# Side-chain requirements of a minibinder against methylthioribulose 1-phosphate dehydratase

The starting design is a 93-residue minibinder that rests mainly through its fourth helix on methylthioribulose 1-phosphate dehydratase from Spirochaetia. All structures and binding outcomes here are computational predictions, not measurements.

Target sequence: MEENEQSEQALREQVCEMCRDFYKLGWVSGTGGGISIRSGDRVYMAPSGVEKEKIQPDDIFVLDRRGTVLETARGGQRLTECAPLFFSAFELRDAGAVLHSHSSHVVLATMLATRLEGFISVLEFRELEMLKGIQGHGYHDTFRLPVIDNTARESELTDSLRVAIERFPESPAVAVRNHGIYIWGPTTSKAKTQAECIDYLCEIKLRMHQLGIPDPADRVAGP

Starting design: DAAAERARLIANLAEVRRRGDRALLRAVRRVFRAFAEESGPQFAPLEDGDDEDDDDFTVSYLIMYLRNLPLDSPDFRALSRALRAFFREHGFQ

Here is the predicted structure of the unmutated complex.
């Protein structure tokens, strides 16, 4: 019975391992990016101001589902400014993990997104095998990744993010123009897999653009 | 009724943030800190910060907290009371 719930220490270690993985992938450097995991009534969140490749379990914030800080990071680190954005996905999608990546592939791909309406643009992906790694998608489906405008203040980004999450129920992610991406999933493993698949899709789109290869997503763009 | 009150408090907090008035942002942070010391769970995210970025983040954090707070909880009633008094004092609805 108790083995059905991961120990607090194991969850802290999962956040740390994900941070190191993001560093190895080049999705963070220094203090960029963010990782959060929800298990039961607790949320485990990487702090602001810690080098992701050096993070330790005692550096992890523990919050309740309301965002109350139950345990602070050792050494006086601050709660990440991404917390309201992470909680938006926990709330709106019942996510088990929410990840924030600054991958250059994603950042560059957001610059190619087509304006849809207001602060929302879209990247479309079609006819790529990696689409099978995005929940609810196969090779013949169109994956629509919302891209919201970046803002000077994090608070404005949270409102835009929430609108995009609700408007694009089939996407496990929202990208931010010139900034990065928020990805979620029902588990840490699925969130990570989806982040990797989306990064791959963005890289392929960029390379098709560079090489002048016709992108299947562009060919059938009519109403 | 409680949902409508939460929505009004969030709208007022968003307006405070939109205005960018540093004294007003700092005043909201003081209200939230007083709530945390008197009525709510222990809060530590901005306890040690004293720069203006901390005040702005506190408003964003407070909005997040209000969204996730049970409407029938003593904490909601206490926080709502404190925020309403603050907003009345500063000319908000």

On helix 4, binder Phe57, Tyr61 and Met64 cover a largely nonpolar target patch comprising Leu79, Ala83, Pro84 and Phe87. Salt bridges surround it: binder Arg17 and Arg67 pair with target Asp159, while binder Asp54 and Asp75 pair with target Arg78 and Arg66, respectively. Each design modifies the best design so far, and its substitutions are kept only if it ranks higher.

## 1. p.Tyr61Met/p.Arg67Ile

Binder Tyr61 hydrogen-bonds to the backbone of target Gly67 and lies against target Leu79, while binder Arg67 contacts target Asp159 and Arg162. With both replaced, the design is predicted to bind far worse than the start. No reliable pose emerges, plausibly because neither new side chain can reproduce the polar contacts.

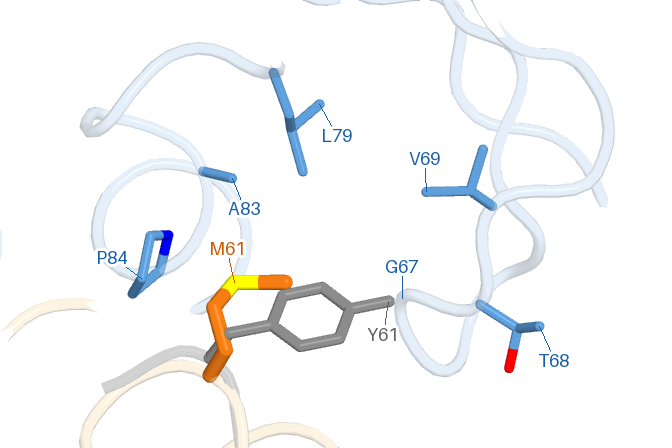
p.Tyr61Met near target Gly67 and Leu79, with the old side chain gray, the new one orange and target residues blue. Only one of the repeated predictions is pictured each time, with dashes for its possible hydrogen bonds; the text follows the consensus of the predictions, so the two can differ.

## 2. p.Phe43Tyr/p.Asp54Pro/p.Arg67Ala

Binder Phe43 grazes target Thr68, and binder Asp54 and Arg67 form salt bridges to target Arg78 and Asp159. The predicted effect is strongly negative, leaving the binder's placement uncertain. Removing two ion pairs and putting proline in a helix could each contribute.

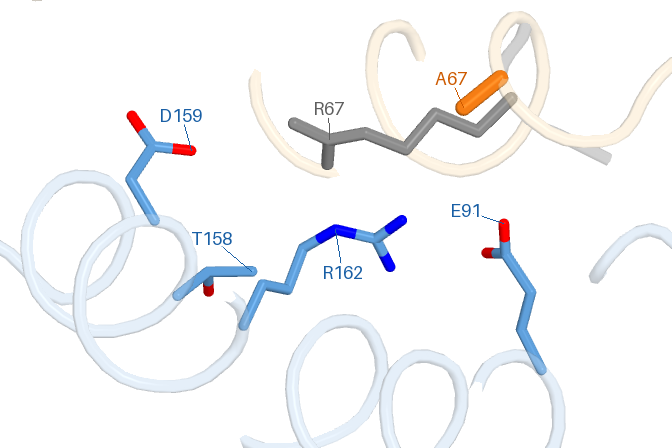
p.Arg67Ala, superimposed on the earlier pose, near target Asp159 and Arg162.

## 3. p.Pro41Phe/p.Asn68Arg

Binder Pro41, in a loop, rests on target Thr68, and binder Asn68, on helix 4, meets target Arg66. This design ranks far lower and has no dependable pose. Repulsion between the new arginine and target Arg66 is one possible cause, although the loop substitution may also matter.

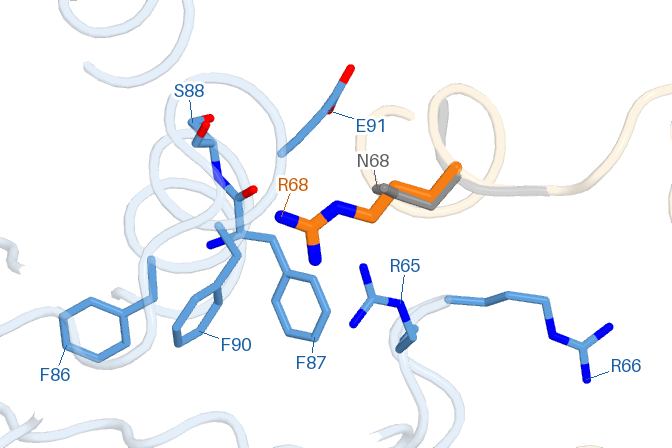
p.Asn68Arg, superimposed on the earlier pose, near target Arg66, Phe87 and Glu91.

## 4. p.Arg67Met

Binder Arg67 pairs with target Asp159 but also lies close to the like charge of target Arg162. Methionine here is expected to reduce affinity sharply, and the complex is no longer confidently placed. Because this substitution stands alone, it suggests that the salt bridge outweighs any repulsion.

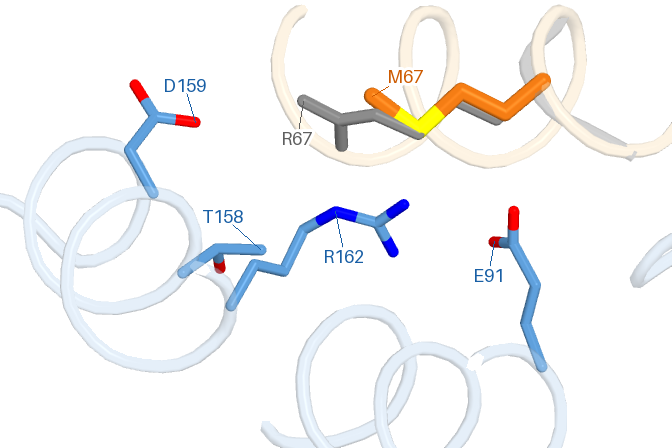
p.Arg67Met beside target Asp159 and Arg162.

## 5. p.Phe43Tyr/p.Ser60Leu/p.Arg67Trp

Binder Phe43 brushes target Thr68, while binder Ser60 and Arg67 contact target Ser155 and Asp159, respectively. Predicted binding is much worse, with no trustworthy pose. The missing charge at binder position 67 is a likely contributor, though the other substitutions cannot be cleared.

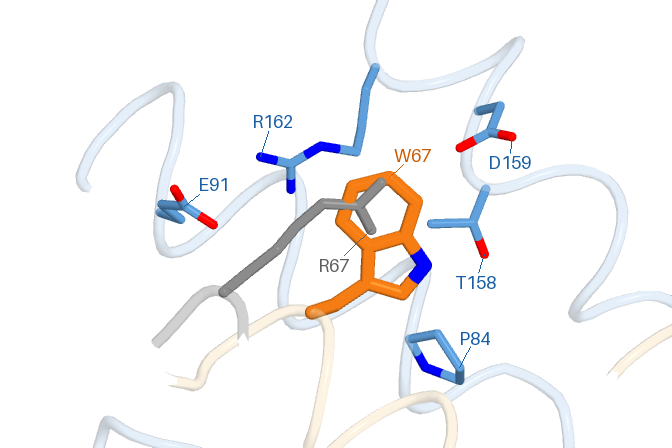
p.Arg67Trp near target Glu91, Asp159 and Arg162.

## 6. p.Asp48Gln

Binder Asp48, on helix 3, has no persistent contact with the target. Glutamine is expected to enhance affinity greatly, making this the best design so far. Gln48 lies against target Arg78 and Leu79, forming a hydrogen bond from its own backbone to the former and another to the backbone of the latter. Binder Asp53 also gains a salt bridge to target Arg153. The longer, neutral amide probably suits this target loop because it can donate hydrogen bonds as well as accept them.

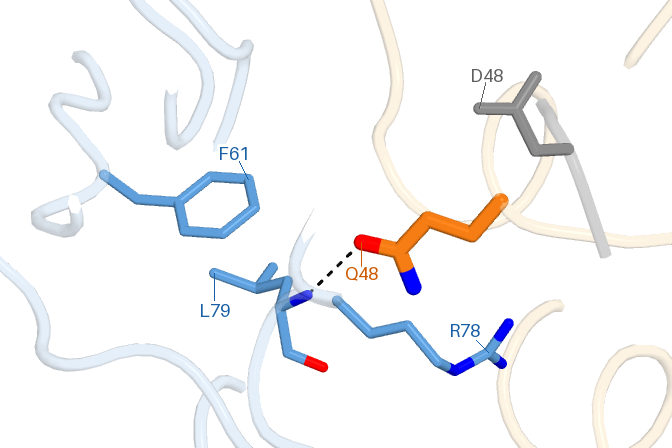
p.Asp48Gln beside target Phe61, Arg78 and Leu79.

## 7. p.Gln48Asp/p.Ser60Thr/p.Asn68Arg

Binder Gln48 holds target Arg78 and Leu79, binder Ser60 skims target Pro84 and Ser155, and binder Asn68 touches target Arg66 and now hydrogen-bonds to target Glu91. The combination ranks far below design 6 and lacks a reliable pose. Reverting Gln48 probably explains part of the loss, and arginine at binder position 68 again falls under suspicion.

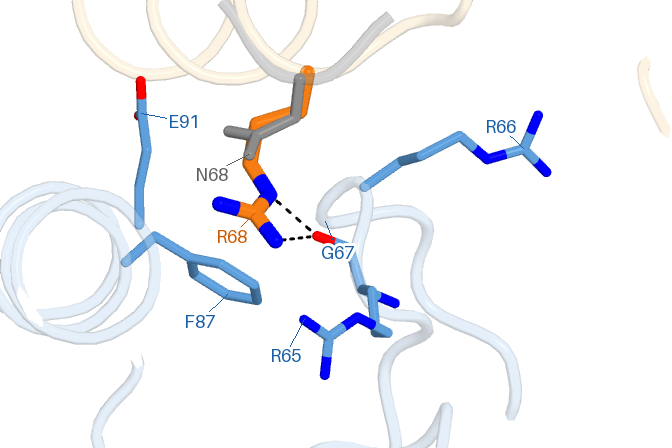
p.Asn68Arg near target Arg66 and Glu91.

## 8. p.Leu69Val

Binder Leu69, in the loop after helix 4, makes only glancing contact with target Arg66. The predicted effect of valine is negative. That contact stays marginal, but binder Gln48 loses its backbone hydrogen bond to target Arg78 and binder Ala44 leaves target Leu79, suggesting an indirect shift in seating.

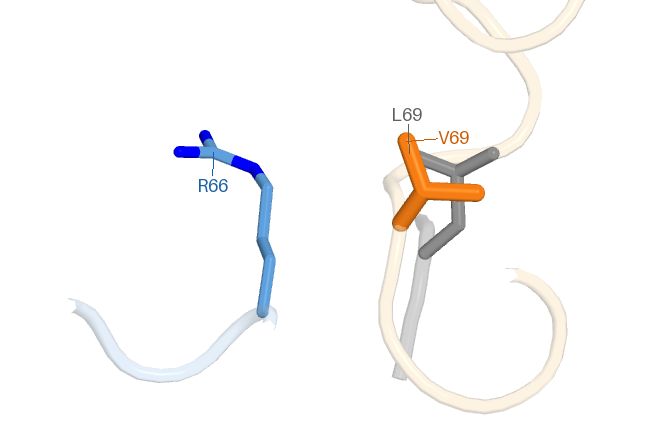
p.Leu69Val beside target Arg66.

## 9. p.Arg17Tyr/p.Ala44Leu

Binder Arg17, on helix 1, pairs with target Asp159, and binder Ala44, on helix 3, sits against target Leu79. The design is predicted to bind far worse. Tyr17 touches target Arg153 and Glu156 and hydrogen-bonds to Ser155, but Leu44 finds no stable partner, and binder Gln42 loses its backbone pairing with target Val69. Either the lost charge or the added bulk at position 44 could be responsible.

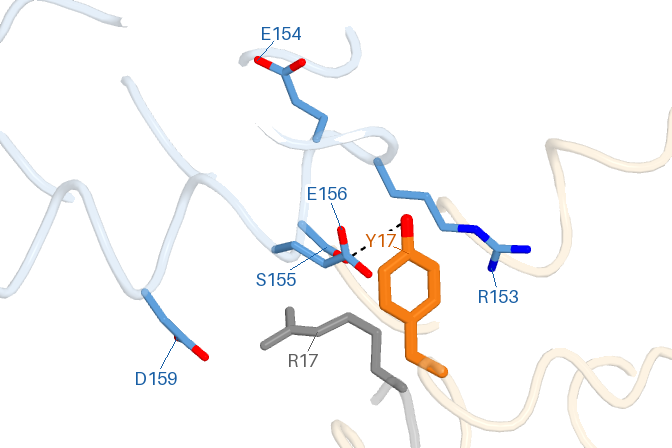
p.Arg17Tyr near target Arg153, Ser155, Glu156 and Asp159.

## 10. p.Ala14Gln/p.Asp56Leu/p.Asn68Leu

Binder Ala14 scarcely reaches target Asp159, binder Asp56 pairs with target Arg153 close to the target's acidic Glu156, and binder Asn68 contacts target Arg66 and Glu91. The design ranks higher than design 6, and all three substitutions are retained. Gln14 hydrogen-bonds to target Asp159, Leu56 stays against target Arg153, and Leu68 gives up a hydrogen bond but reaches target Phe87. The new polar contact, relief of repulsion and wider nonpolar packing may all help.

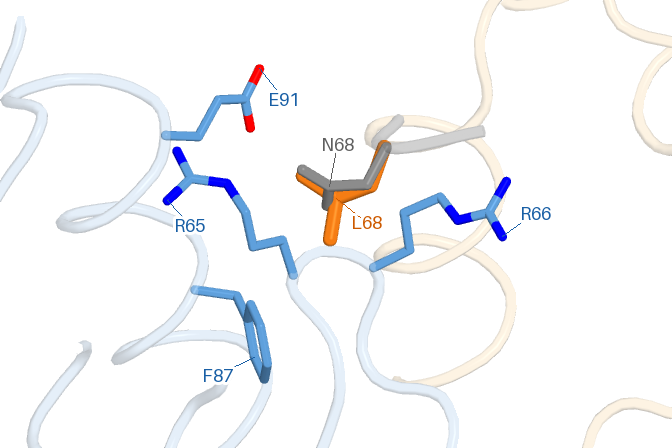
p.Asn68Leu among target Arg66, Phe87 and Glu91.

## 11. p.Pro41Leu/p.Phe43His

Binder loop residues Pro41 and Phe43 both lean on target Thr68. The predicted effect is positive, so this becomes the best design so far. Leu41 keeps its contact, His43 nearly withdraws, and binder Phe57 gains contacts with target Leu79 and Ser155. The altered loop may let helix 4 settle better, but the local contacts do not explain the gain.

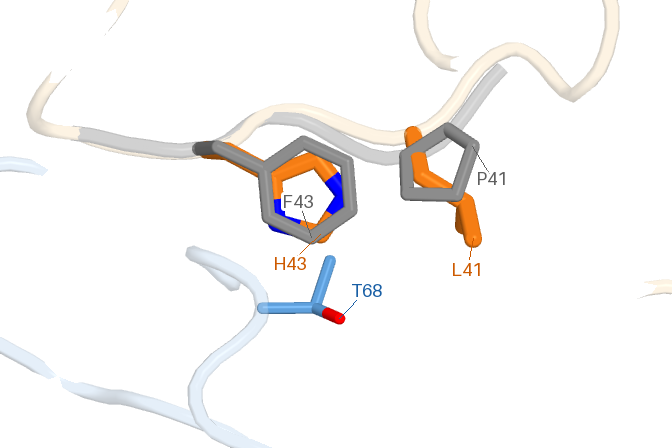
p.Pro41Leu/p.Phe43His around target Thr68.

## 12. p.Gln14Tyr/p.Met64Lys/p.Leu68Gln

Binder Gln14 hydrogen-bonds to target Asp159, while binder Met64 and Leu68 both cover target Phe87, with Met64 also on target Pro84. These substitutions are expected to reduce affinity severely, and no convincing pose remains. Burying lysine against the nonpolar patch is a plausible cause, though it is not tested alone.

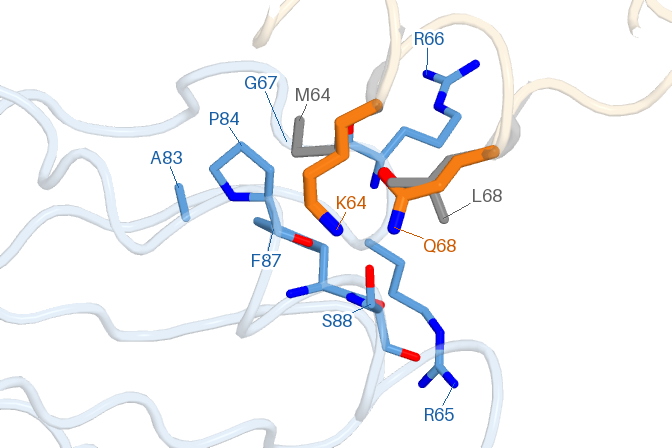
p.Met64Lys/p.Leu68Gln, superimposed on the earlier pose, near target Arg66, Pro84 and Phe87.

## 13. p.Ala44Thr/p.Tyr61Phe

Binder Ala44 and Tyr61 both touch target Leu79, and the tyrosine hydrogen-bonds to the backbone of target Gly67. The design ranks far lower. Phe61 preserves the packing but lacks the hydroxyl for that bond, Thr44 makes no lasting contact, and binder Gln42 separates from target Val69. As in design 9, a larger residue at position 44 may displace the neighbouring loop.

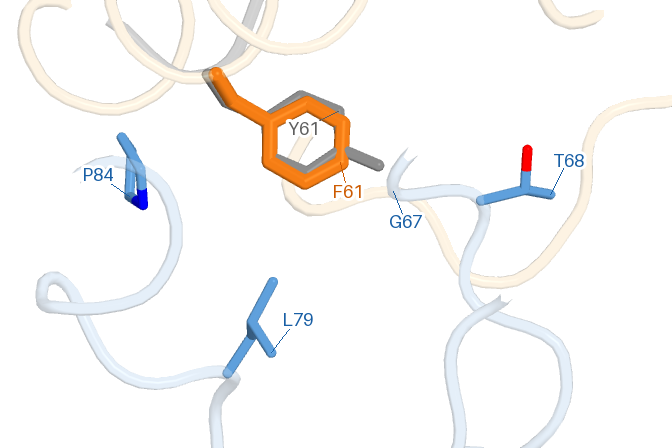
p.Tyr61Phe beside target Gly67 and Leu79.

## 14. p.Leu24Ala/p.Tyr65Phe

Binder Leu24, on helix 2, has no regular target partner, whereas binder Tyr65 lies against target Arg66. Predicted binding is essentially unchanged, so design 11 is kept. Phe65 contacts target Arg66 and Thr68, suggesting that the ring suffices here without its hydroxyl.

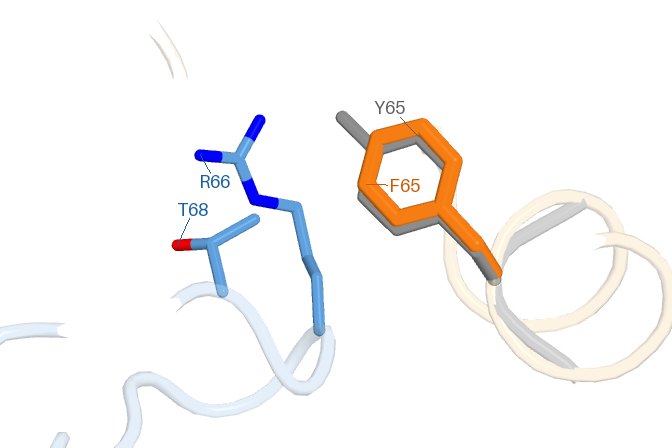
p.Tyr65Phe beside target Arg66 and Thr68.

## 15. p.Arg17Thr/p.Asp53Leu/p.Leu56Ser

Binder Arg17 and Asp53 form salt bridges to target Asp159 and Arg153, and binder Leu56 rests on the latter. A large loss of affinity is predicted. Thr17 hydrogen-bonds to target Ser155, but Leu53 and Ser56 make only faint contacts. The new bond probably cannot offset two lost ion pairs and weaker packing.

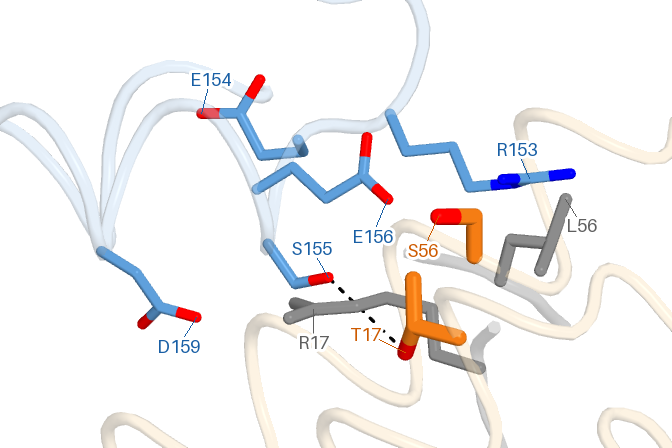
p.Arg17Thr/p.Leu56Ser near target Arg153, Ser155 and Asp159.

## 16. p.Gln42Phe/p.Asp54Trp/p.Tyr65Trp

Binder Gln42 pairs backbone to backbone with target Val69, while binder Asp54 and Tyr65 engage target Arg78 and Arg66. The design is predicted to bind much worse. Phe42 contacts target Val69 and Leu79, but Trp54 forfeits the salt bridge, Trp65 hardly meets the surface, and binder Gln48 loses contacts. The three bulky rings may collectively unseat the binder.

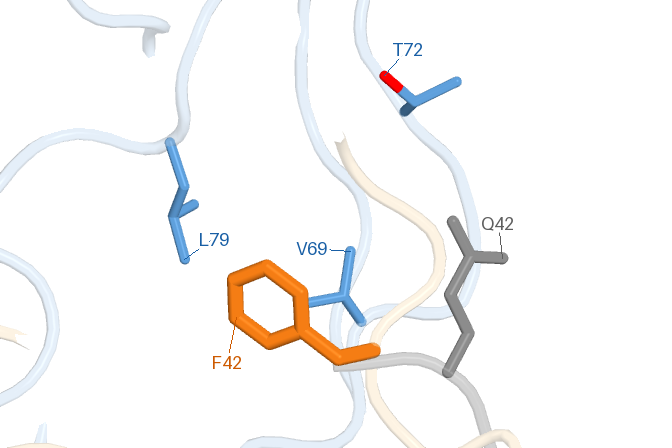
p.Gln42Phe near target Val69, Thr72 and Leu79.

## The resulting interface

Design 11 is the best overall and is predicted to bind far better than the start. It carries p.Ala14Gln/p.Pro41Leu/p.Phe43His/p.Asp48Gln/p.Asp56Leu/p.Asn68Leu.

Final design: DAAAERARLIANLQEVRRRGDRALLRAVRRVFRAFAEESGLQHAPLEQGDDEDDDLFTVSYLIMYLRLLPLDSPDFRALSRALRAFFREHGFQ

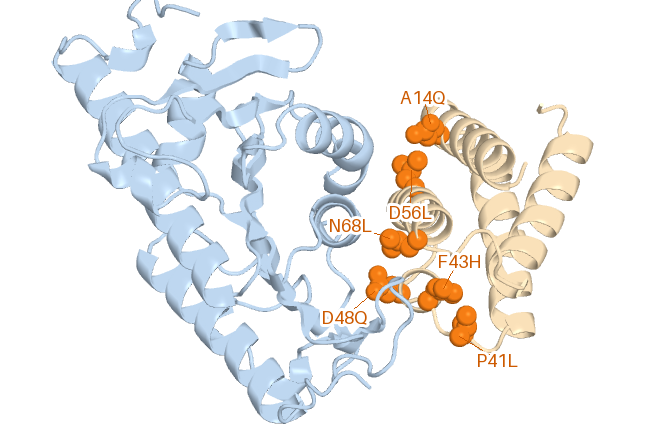
The final complex, with the target pale blue, the binder pale orange and side chains that differ from the start as orange spheres.

The predictions favor a nonpolar face on helix 4, with binder Phe57, Tyr61, Met64 and Leu68 covering target Leu79, Pro84 and Phe87. Around it they favor complementary polar groups: binder Gln14, Arg17 and especially Arg67 at target Asp159, and binder Asp53 and Asp54 at target Arg153 and Arg78. Glutamine at binder position 48, engaging the target loop at Arg78 and Leu79, is the only gain traced to a single substitution.

They also favor keeping binder Leu69, a small residue at position 44 and the Tyr61 hydroxyl, whereas position 65 appears to accept phenylalanine. The substitutions to avoid are those that remove the charge at binder position 67 and, on evidence from combined substitutions only, those that break other salt bridges, put positive charge at 64 or 68, or crowd the rim with large aromatic rings.